A nanobody against a Planctomycetota Rieske protein

How does a binder hold a surface where charged side chains sit beside small hydrophobic ones and exposed strand backbone? Covering nonpolar atoms pays, but each polar group taken out of water needs a new partner. That is the problem posed by this site on a Rieske domain-containing protein from Planctomycetota.

Our target is: MSEFQRVASVDDIAPGERIAAIVDDVPVLVLRVGDNYYCIEDVCTHDGQPLTDGPLEGNEITCPRHGARFDVTSGAALSMPAFEAVPTYEVKIEDGAVLVSVT

Our starting nanobody is: DVQLVESGGGLVQPGGSLRLSCAYSGSTSSIKYIDWYRQAPGKERELVAGIDVGSSGAADSTNYADSVKGRFTISRDSAKNTVYLQMNSLKPEDTAVYYCNALVKRGGYPYNYWGQGTQVTVSS

A model of the two together, with the target as the first chain:
């Protein structure tokens, strides 16, 4: 059962940018790629460090510590040293509000 | 820290009206959004309406769930640190506990603060 809550409005996140949020004690990144919004857990599965400030190019975020790359749409690990996916979470848009559920 | 106190709930007949109030206090300068959610028995909590209270623009930006558009209006009185939800043309499916929520942006992370809720019952 999903419990969505607002983390932003659509215009709070510029295209190609992200925000960090804590939703029900889960640290997440909410990322805007074009006109689409995605949510991943704010953790590099290689070393457990945040992805918060990682470069985002297209659908790929790079861990700032060791360069592991992840697909933000699926959470998939795209390069060593990471091989585990990052958890992803549902995002929905309601009348310009960006809502996230981690449940 | 932010504190929220809801009021104005009650029992009303279908087609009636209520106005909910959300008084906010504490570290209020960091509040970006005040939102109303509702939760009916056995259902998920859902966003009903929200208002941008943190921007200094000429008009408040508002948003509504499709199920309440045209019937509910959110507004604010910044001098009283209070947000209102005017609920008109109430229906039995509007029966729920209504929660006020503040989204606060401090230290780079948004945080949500919740009120205790106020019951709205629309008798069929």
């Amino acid at each position: 059962m999903s419990e969505f809550q607002r983390v932003a409005s659509v215009d709070d996140i510029a295209p190609g940018e992200r925000i960090a949020a804590i939703v029900d004690d889960v640290p997440v990144l909410v990322l805007r790629v074009g006109d689409n919004y995605y949510c991943i857990e704010d953790v590099c599965t290689h070393d457990g460090q945040p992805l918060t400030d990682g470069p985002l190019e297209g659908n790929e975020i790079t861990c700032p510590r060791h360069g592991a790359r992840f697909d933000v749409t699926s959470g998939a690990a795209l390069s060593m040293p990471a091989f585990e996916a990052v958890p992803t979470y549902e995002v929905k848009i309601e009348d310009g509000a960006v809502l996230v559920s981690v449940t | 820290d932010v504190q929220l106190v809801e009021s104005g709930g009650g029992l009303v007949q279908p087609g009636g009206s209520l106005r909910l109030s959300c008084a906010y206090s504490g570290s209020t300068s960091s509040i970006k959004y005040i939102d109303w959610y509702r939760q009916a028995p056995g259902k998920e909590r859902e966003l009903v309406a929200g208002i941008d209270v943190g921007s200094s623009g000429a008009a408040d930006s508002t948003n509504y769930a499709d199920s309440v558009k045209g019937r509910f209006t959110i507004s604010r009185d910044s001098a009283k640190n209070t947000v209102y939800l005017q609920m008109n043309s109430l229906k039995p499916e509007d029966t729920a506990v209504y929660y006020c929520n503040a989204l606060v942006k401090r230290g780079g992370y948004p945080y949500n603060y919740w009120g205790q809720g106020t019951q709205v019952t629309v008798s069929s």

Nothing here rests on measurement; every structure and every effect is predicted. Each variant edits the parent, meaning the best nanobody so far, and numbering is sequential along each chain.

1. We begin with p.Tyr33Arg in CDR1 and p.Asn112Ser in CDR3, which give a much poorer predicted binder. The parent's Tyr33 rests against target Arg6 and Ala8 and hydrogen-bonds to Ser9 and Asp12, while its Asn112 only grazes the target. The variant cannot be placed reliably. A positive charge beside target Arg6 may be responsible, though the edits are not separated.

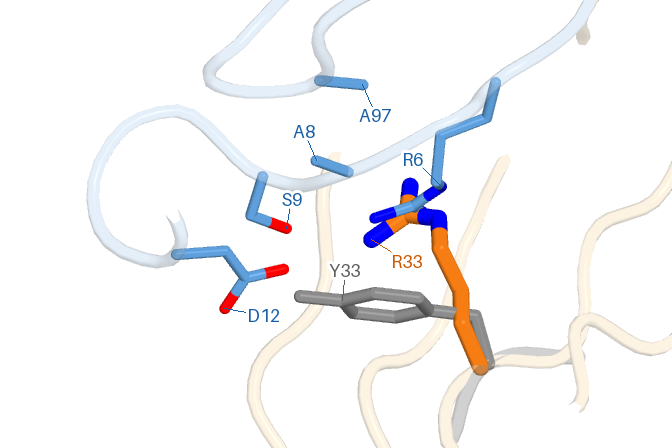
With old side chains gray, new ones orange and target residues blue, p.Tyr33Arg is overlaid on the parent's pose near target Arg6, Ser9 and Asp12. The close-ups each come from a single predicted structure, whose polar contacts are dashed; the text goes by what most predictions agree on, which may be fewer bonds.

2. With p.Tyr33Asn and the CDR2 edit p.Ile51Gly, the nanobody is predicted to bind more weakly. Asn33 still meets target Arg6 but loses Ala8, Ser9 and Asp12, and binder position 51 remains marginal to the interface. A new salt bridge from binder Lys32 to target Asp12 apparently cannot compensate.

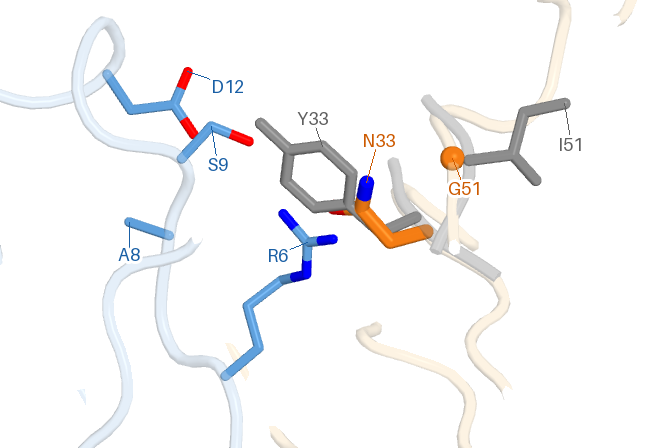
Edits p.Tyr33Asn and p.Ile51Gly appear with target Arg6, Ala8, Ser9 and Asp12.

3. The CDR3 edit p.Lys105Arg is expected to enhance affinity greatly, and this variant becomes the parent. Lysine has no lasting contact, and arginine merely brushes target Val7 and Ile19. Binder Tyr33 and Arg45 gain hydrogen bonds to target Ser9 and Glu3, respectively, so the benefit may be indirect; the local contacts hardly explain its size.

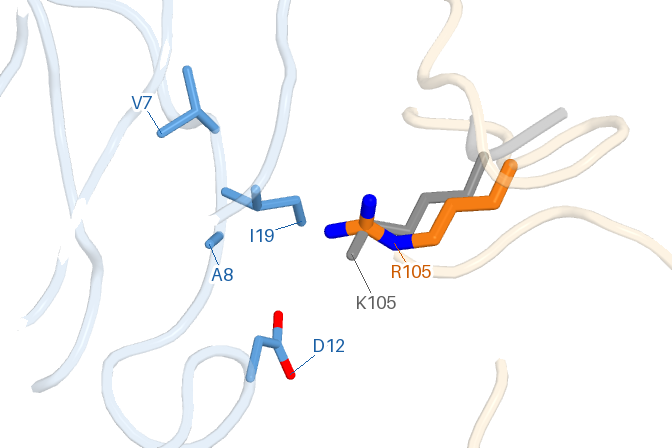
Edit p.Lys105Arg is shown with target Val7 and Ile19.

4. In CDR1, p.Lys32Arg leaves predicted affinity about the same. A glancing contact with target Asp12 becomes a salt bridge, while binder Arg45 loses its backbone hydrogen bond to target Glu3. Exposed ion pairs often gain little over hydration, which may apply here. The parent keeps lysine.

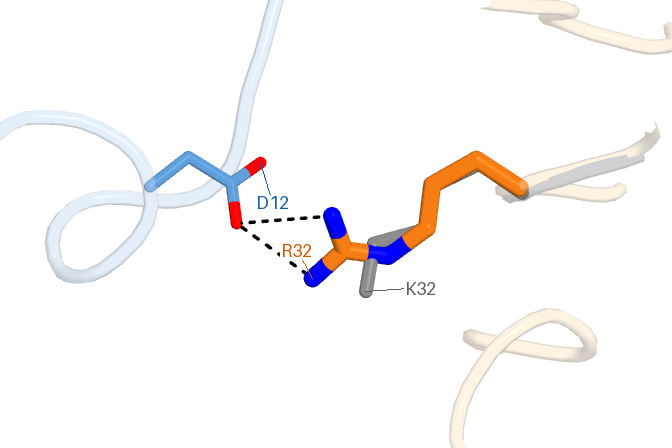
Edit p.Lys32Arg appears beside target Asp12.

5. The variant carrying p.Tyr33His is predicted to bind far more weakly. No dependable complex emerges, so we cannot read histidine's contacts. This single edit does show that the position matters: the smaller, more polar ring probably fails to replace tyrosine's packing over target Arg6, Ala8 and Ser9.

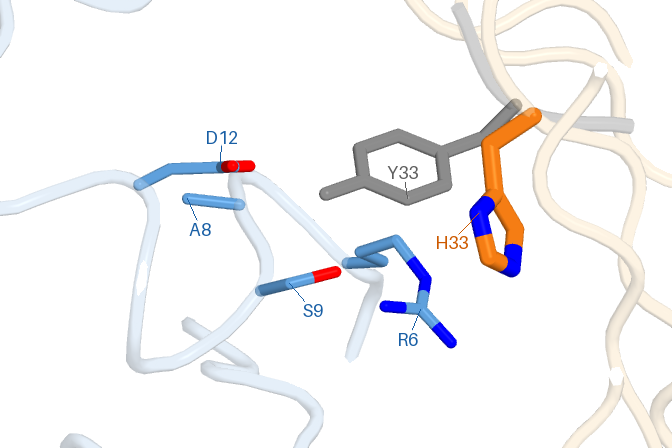
Target Arg6, Ala8, Ser9 and Asp12 are drawn around p.Tyr33His.

6. Together, p.Lys32Leu and p.Tyr33Asp are expected to reduce affinity sharply. Again the binding geometry is uncertain. Aspartate removes the ring and would put a negative charge near target Asp12, just as leucine removes a nearby positive one, so both edits could contribute.

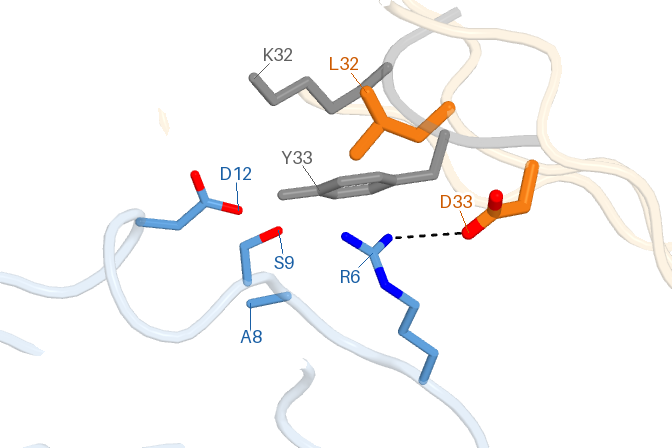
Edits p.Lys32Leu and p.Tyr33Asp are shown with target Arg6 and Asp12.

7. Pairing p.Tyr33Leu with p.Gly54Ala in CDR2 gives a better predicted binder, and both edits carry forward. Leu33 keeps only the packing against target Arg6, and binder position 54 has no stable contact before or after. Target Arg6 loses its hydrogen bond to binder Asn63 but gains other binder partners: Leu47, the Ile51 backbone and a salt bridge with Asp52. That reorganization may offset tyrosine's lost hydrogen bonds, although neither edit can take sole credit.

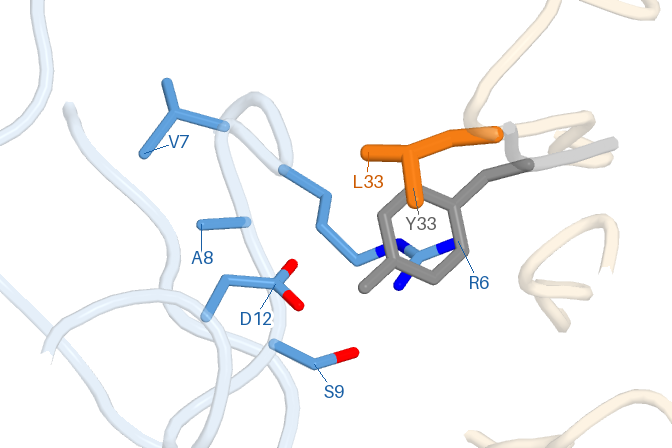
Edit p.Tyr33Leu appears with target Arg6, Ala8, Ser9 and Asp12.

8. With p.Leu33Val and the CDR3 edit p.Tyr109Phe, the variant is predicted to bind much more weakly. Val33 still touches target Arg6, and Phe109 adds target Ala20 and Ala21 to the existing Ile22 contact. However, the nanobody shifts, bringing its Asp66 close to target Asp95. That repulsion may contribute, but we cannot tell which edit causes the movement.

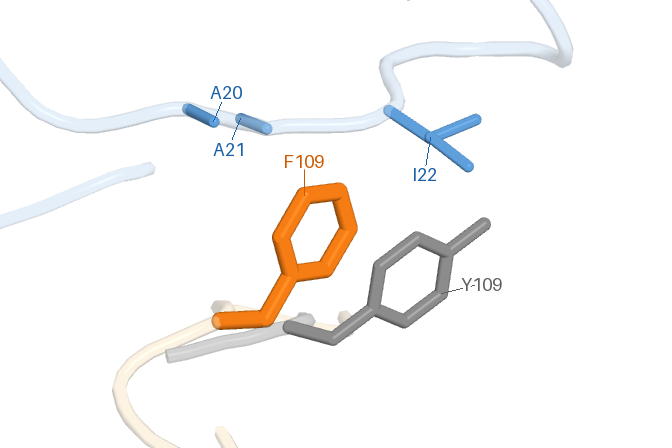
Edit p.Tyr109Phe is drawn against target Ala20, Ala21 and Ile22.

9. In CDR2, p.Asp52Glu yields a far poorer predicted binder. Glutamate keeps the hydrogen bond to target Ser9 and stays near the like charge of target Asp12, but loses the salt bridge to Arg6. Binder Leu47 and Ile51 also let go of that arginine. One extra methylene seems enough to misplace the charge.

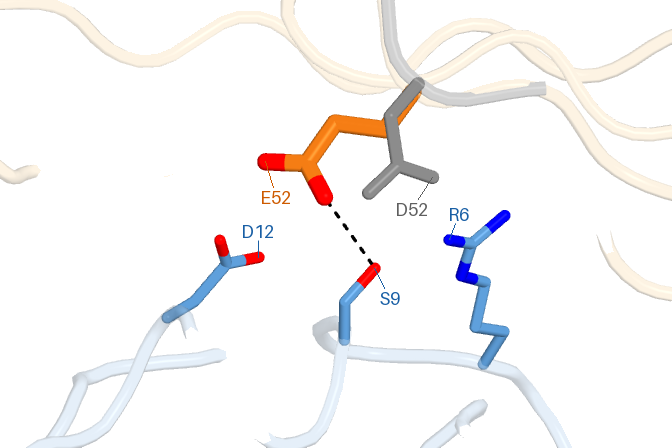
Target Arg6, Ser9 and Asp12 accompany p.Asp52Glu.

10. Combining p.Asp35Arg in CDR1 with p.Ile51Leu is expected to reduce affinity greatly. The parent's Asp35 forms a salt bridge with target Arg6, and its Ile51 backbone hydrogen-bonds to the same residue. The variant has no trustworthy placement. Turning attraction into repulsion is the likeliest cause, though the leucine is not tested alone.

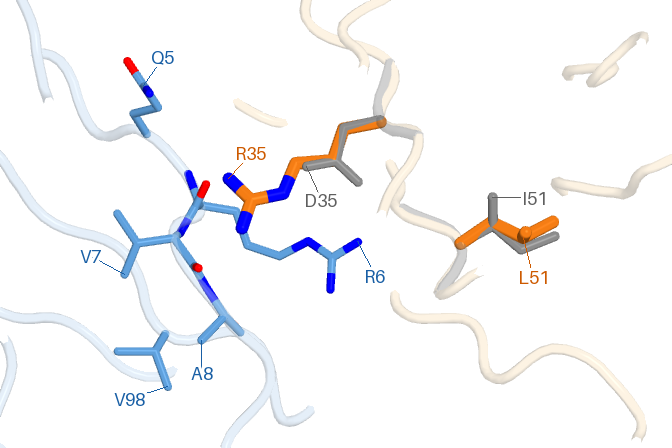
Edits p.Asp35Arg and p.Ile51Leu are overlaid on the parent's pose near target Gln5, Arg6 and Val7.

11. With p.Leu33Tyr and the CDR3 edit p.Pro110Met, the nanobody is predicted to bind more tightly and becomes the parent. Tyr33 recovers its hydrogen bonds to target Ser9 and Asp12. Where proline lay against target Ala20 and Ala21, Met110 contacts Ile19 and Ala21 and forms backbone-to-backbone hydrogen bonds with Ala20 and Ile22. Proline lacks an amide hydrogen, so replacing it plausibly permits strand pairing, but either edit could supply the gain.

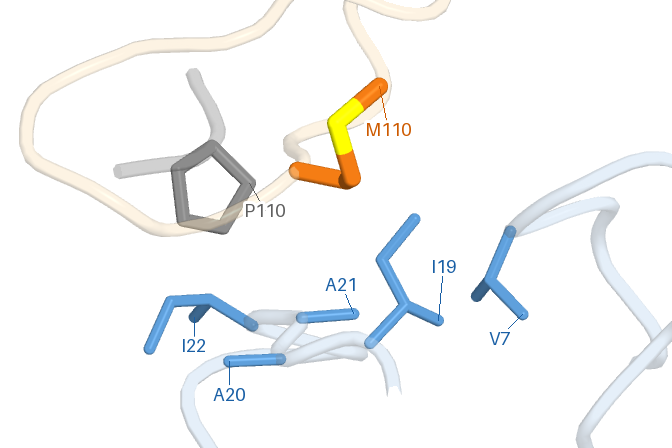
Edit p.Pro110Met is shown along target Ile19, Ala20, Ala21 and Ile22.

12. The pair p.Asp35Gly and p.Leu103Ala makes a much poorer predicted binder. These edits remove the salt bridge to target Arg6 and the CDR3 side chain covering target Arg6 and Val7. No convincing complex remains, perhaps because that arginine loses both a counter-charge and a nonpolar neighbor.

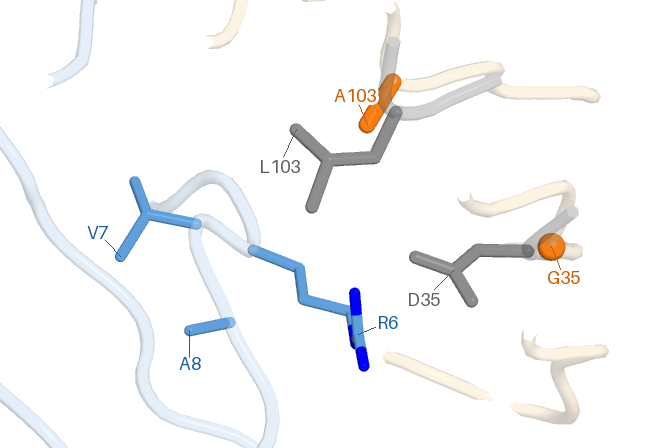
Edits p.Asp35Gly and p.Leu103Ala appear with target Arg6, Val7 and Ala8.

13. Introducing p.Tyr109Val and p.Asn112His makes little difference to predicted affinity, so the parent stays. Val109 retains the packing against target Ala20, Ala21 and Ile22 without tyrosine's hydrogen bonds to Asp42 and Thr52. His112 keeps the bond to the target's Arg6 backbone but loses Gln5. Those lost contacts seem dispensable in this combination.

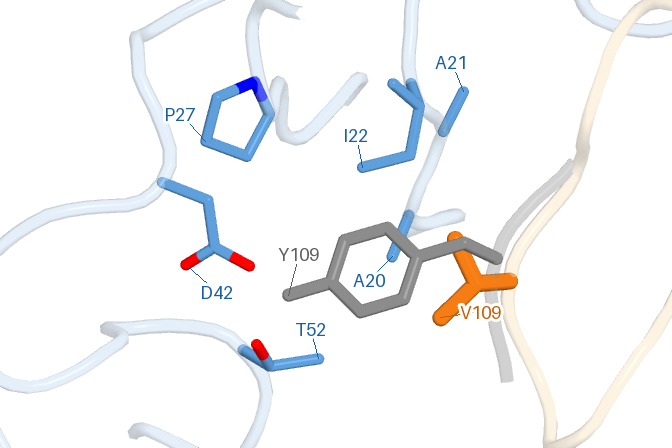
Edit p.Tyr109Val is drawn with target Ala20, Ala21, Ile22, Asp42 and Thr52.

14. At the same positions, p.Tyr109Ser and p.Asn112Asp are expected to reduce affinity substantially. Of tyrosine's target contacts, Ser109 keeps only Ala20. Asp112 still hydrogen-bonds to target Gln5 but no longer to the Arg6 backbone. Reduced nonpolar cover, the missing bond or the added charge could each be responsible.

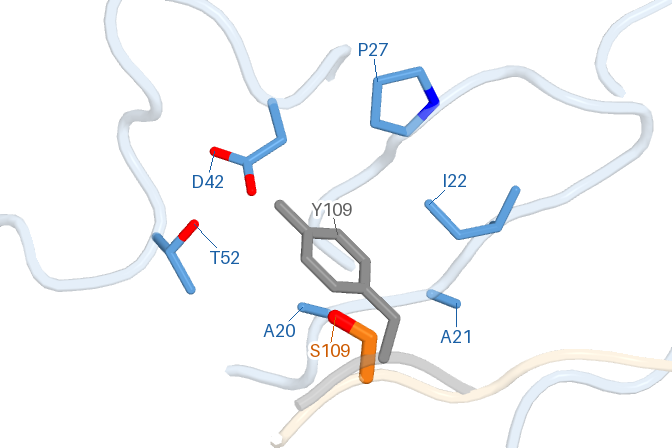
Target Ala20, Ala21, Ile22, Asp42 and Thr52 frame p.Tyr109Ser.

15. With p.Gly50Phe in CDR2, predicted binding is essentially unchanged, and the edit is not kept. Glycine scarcely reaches target Arg6, whereas the ring lies against Arg6, Ser9 and Ala97. Meanwhile, binder Glu44, Leu47 and Asn63 lose contacts with target Ser2, Leu99 and Arg6, respectively. Gains and losses appear to cancel.

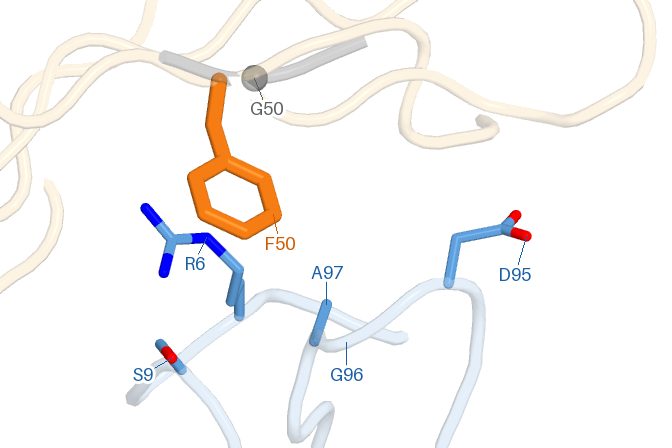
Edit p.Gly50Phe appears with target Arg6, Ser9 and Ala97.

16. A variant with p.Leu103Tyr and p.Tyr109Phe is predicted to bind far more weakly. Tyr103 gains a hydrogen bond to the target's Val7 backbone but stops covering Arg6. Phe109 loses target Ala21, Asp42 and Thr52, and binder Met110 and Asn112 also shed contacts. Since variant 13 manages without the hydroxyl at 109, suspicion falls on the bulkier residue at 103, without proof.

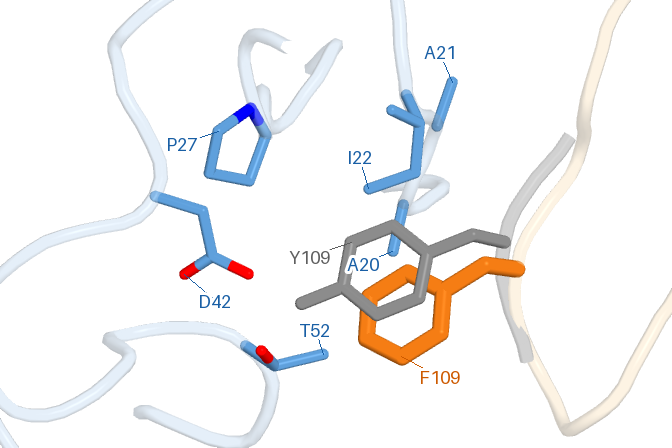
Edit p.Tyr109Phe is shown with target Ala20, Ala21, Ile22, Asp42 and Thr52.

17. The edit p.Tyr33Trp gives a comparable predicted binder, and the parent keeps tyrosine. The indole still lies against target Arg6 and hydrogen-bonds to Ser9, though no longer to Asp12. This suggests that a large, mostly nonpolar side chain matters more here than that particular bond.

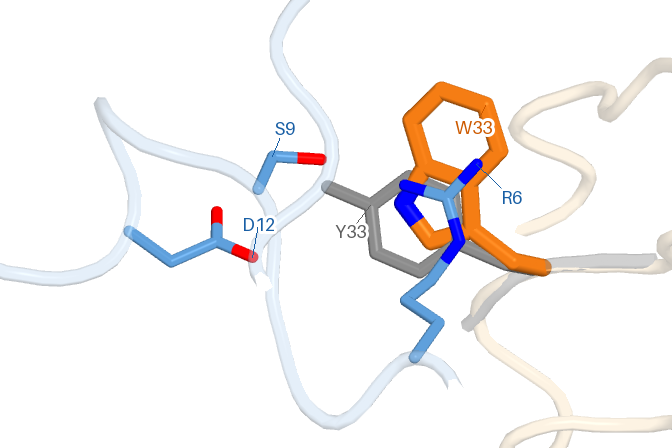
Target Arg6, Ser9 and Asp12 are drawn around p.Tyr33Trp.

The best design is variant 11, a far better predicted binder than the start. It carries p.Gly54Ala, p.Lys105Arg and p.Pro110Met, with Tyr33 restored.

Its sequence is: DVQLVESGGGLVQPGGSLRLSCAYSGSTSSIKYIDWYRQAPGKERELVAGIDVASSGAADSTNYADSVKGRFTISRDSAKNTVYLQMNSLKPEDTAVYYCNALVRRGGYMYNYWGQGTQVTVSS

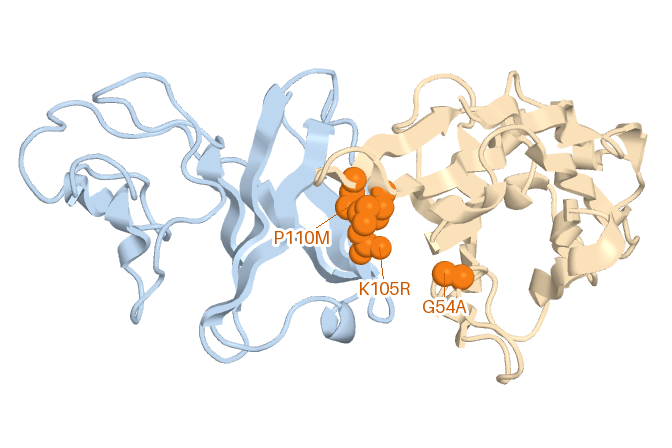
The final complex shows the target in pale blue and the binder in pale orange, with side chains changed from the start as orange spheres.

So what does this target want? The predictions favor surrounding target Arg6 with an acid at binder position 35, leucine at 103 and a sizeable, largely hydrophobic residue at 33. Tyrosine or tryptophan serves there, as does leucine alongside Ala54, a background in which binder Asp52 is much preferred to glutamate.

Along the target strand from Ile19 to Ile22, they favor nonpolar cover from binder position 109, with tyrosine or valine, and a residue at 110 whose backbone can pair, although this evidence comes from combined edits. Arginine is favored at binder position 105, for unclear reasons. The unedited framework also carries part of the modelled interface, with binder Tyr37, Arg45 and Lys69 meeting target Gln5, Glu3 and Asp95, respectively.

The predictions argue against histidine at binder position 33 and, more tentatively, against small or charged residues there, losing the acid at 35, resizing Leu103, or combining Ser109 with Asp112. An added contact need not improve predicted affinity when existing ones are lost with it.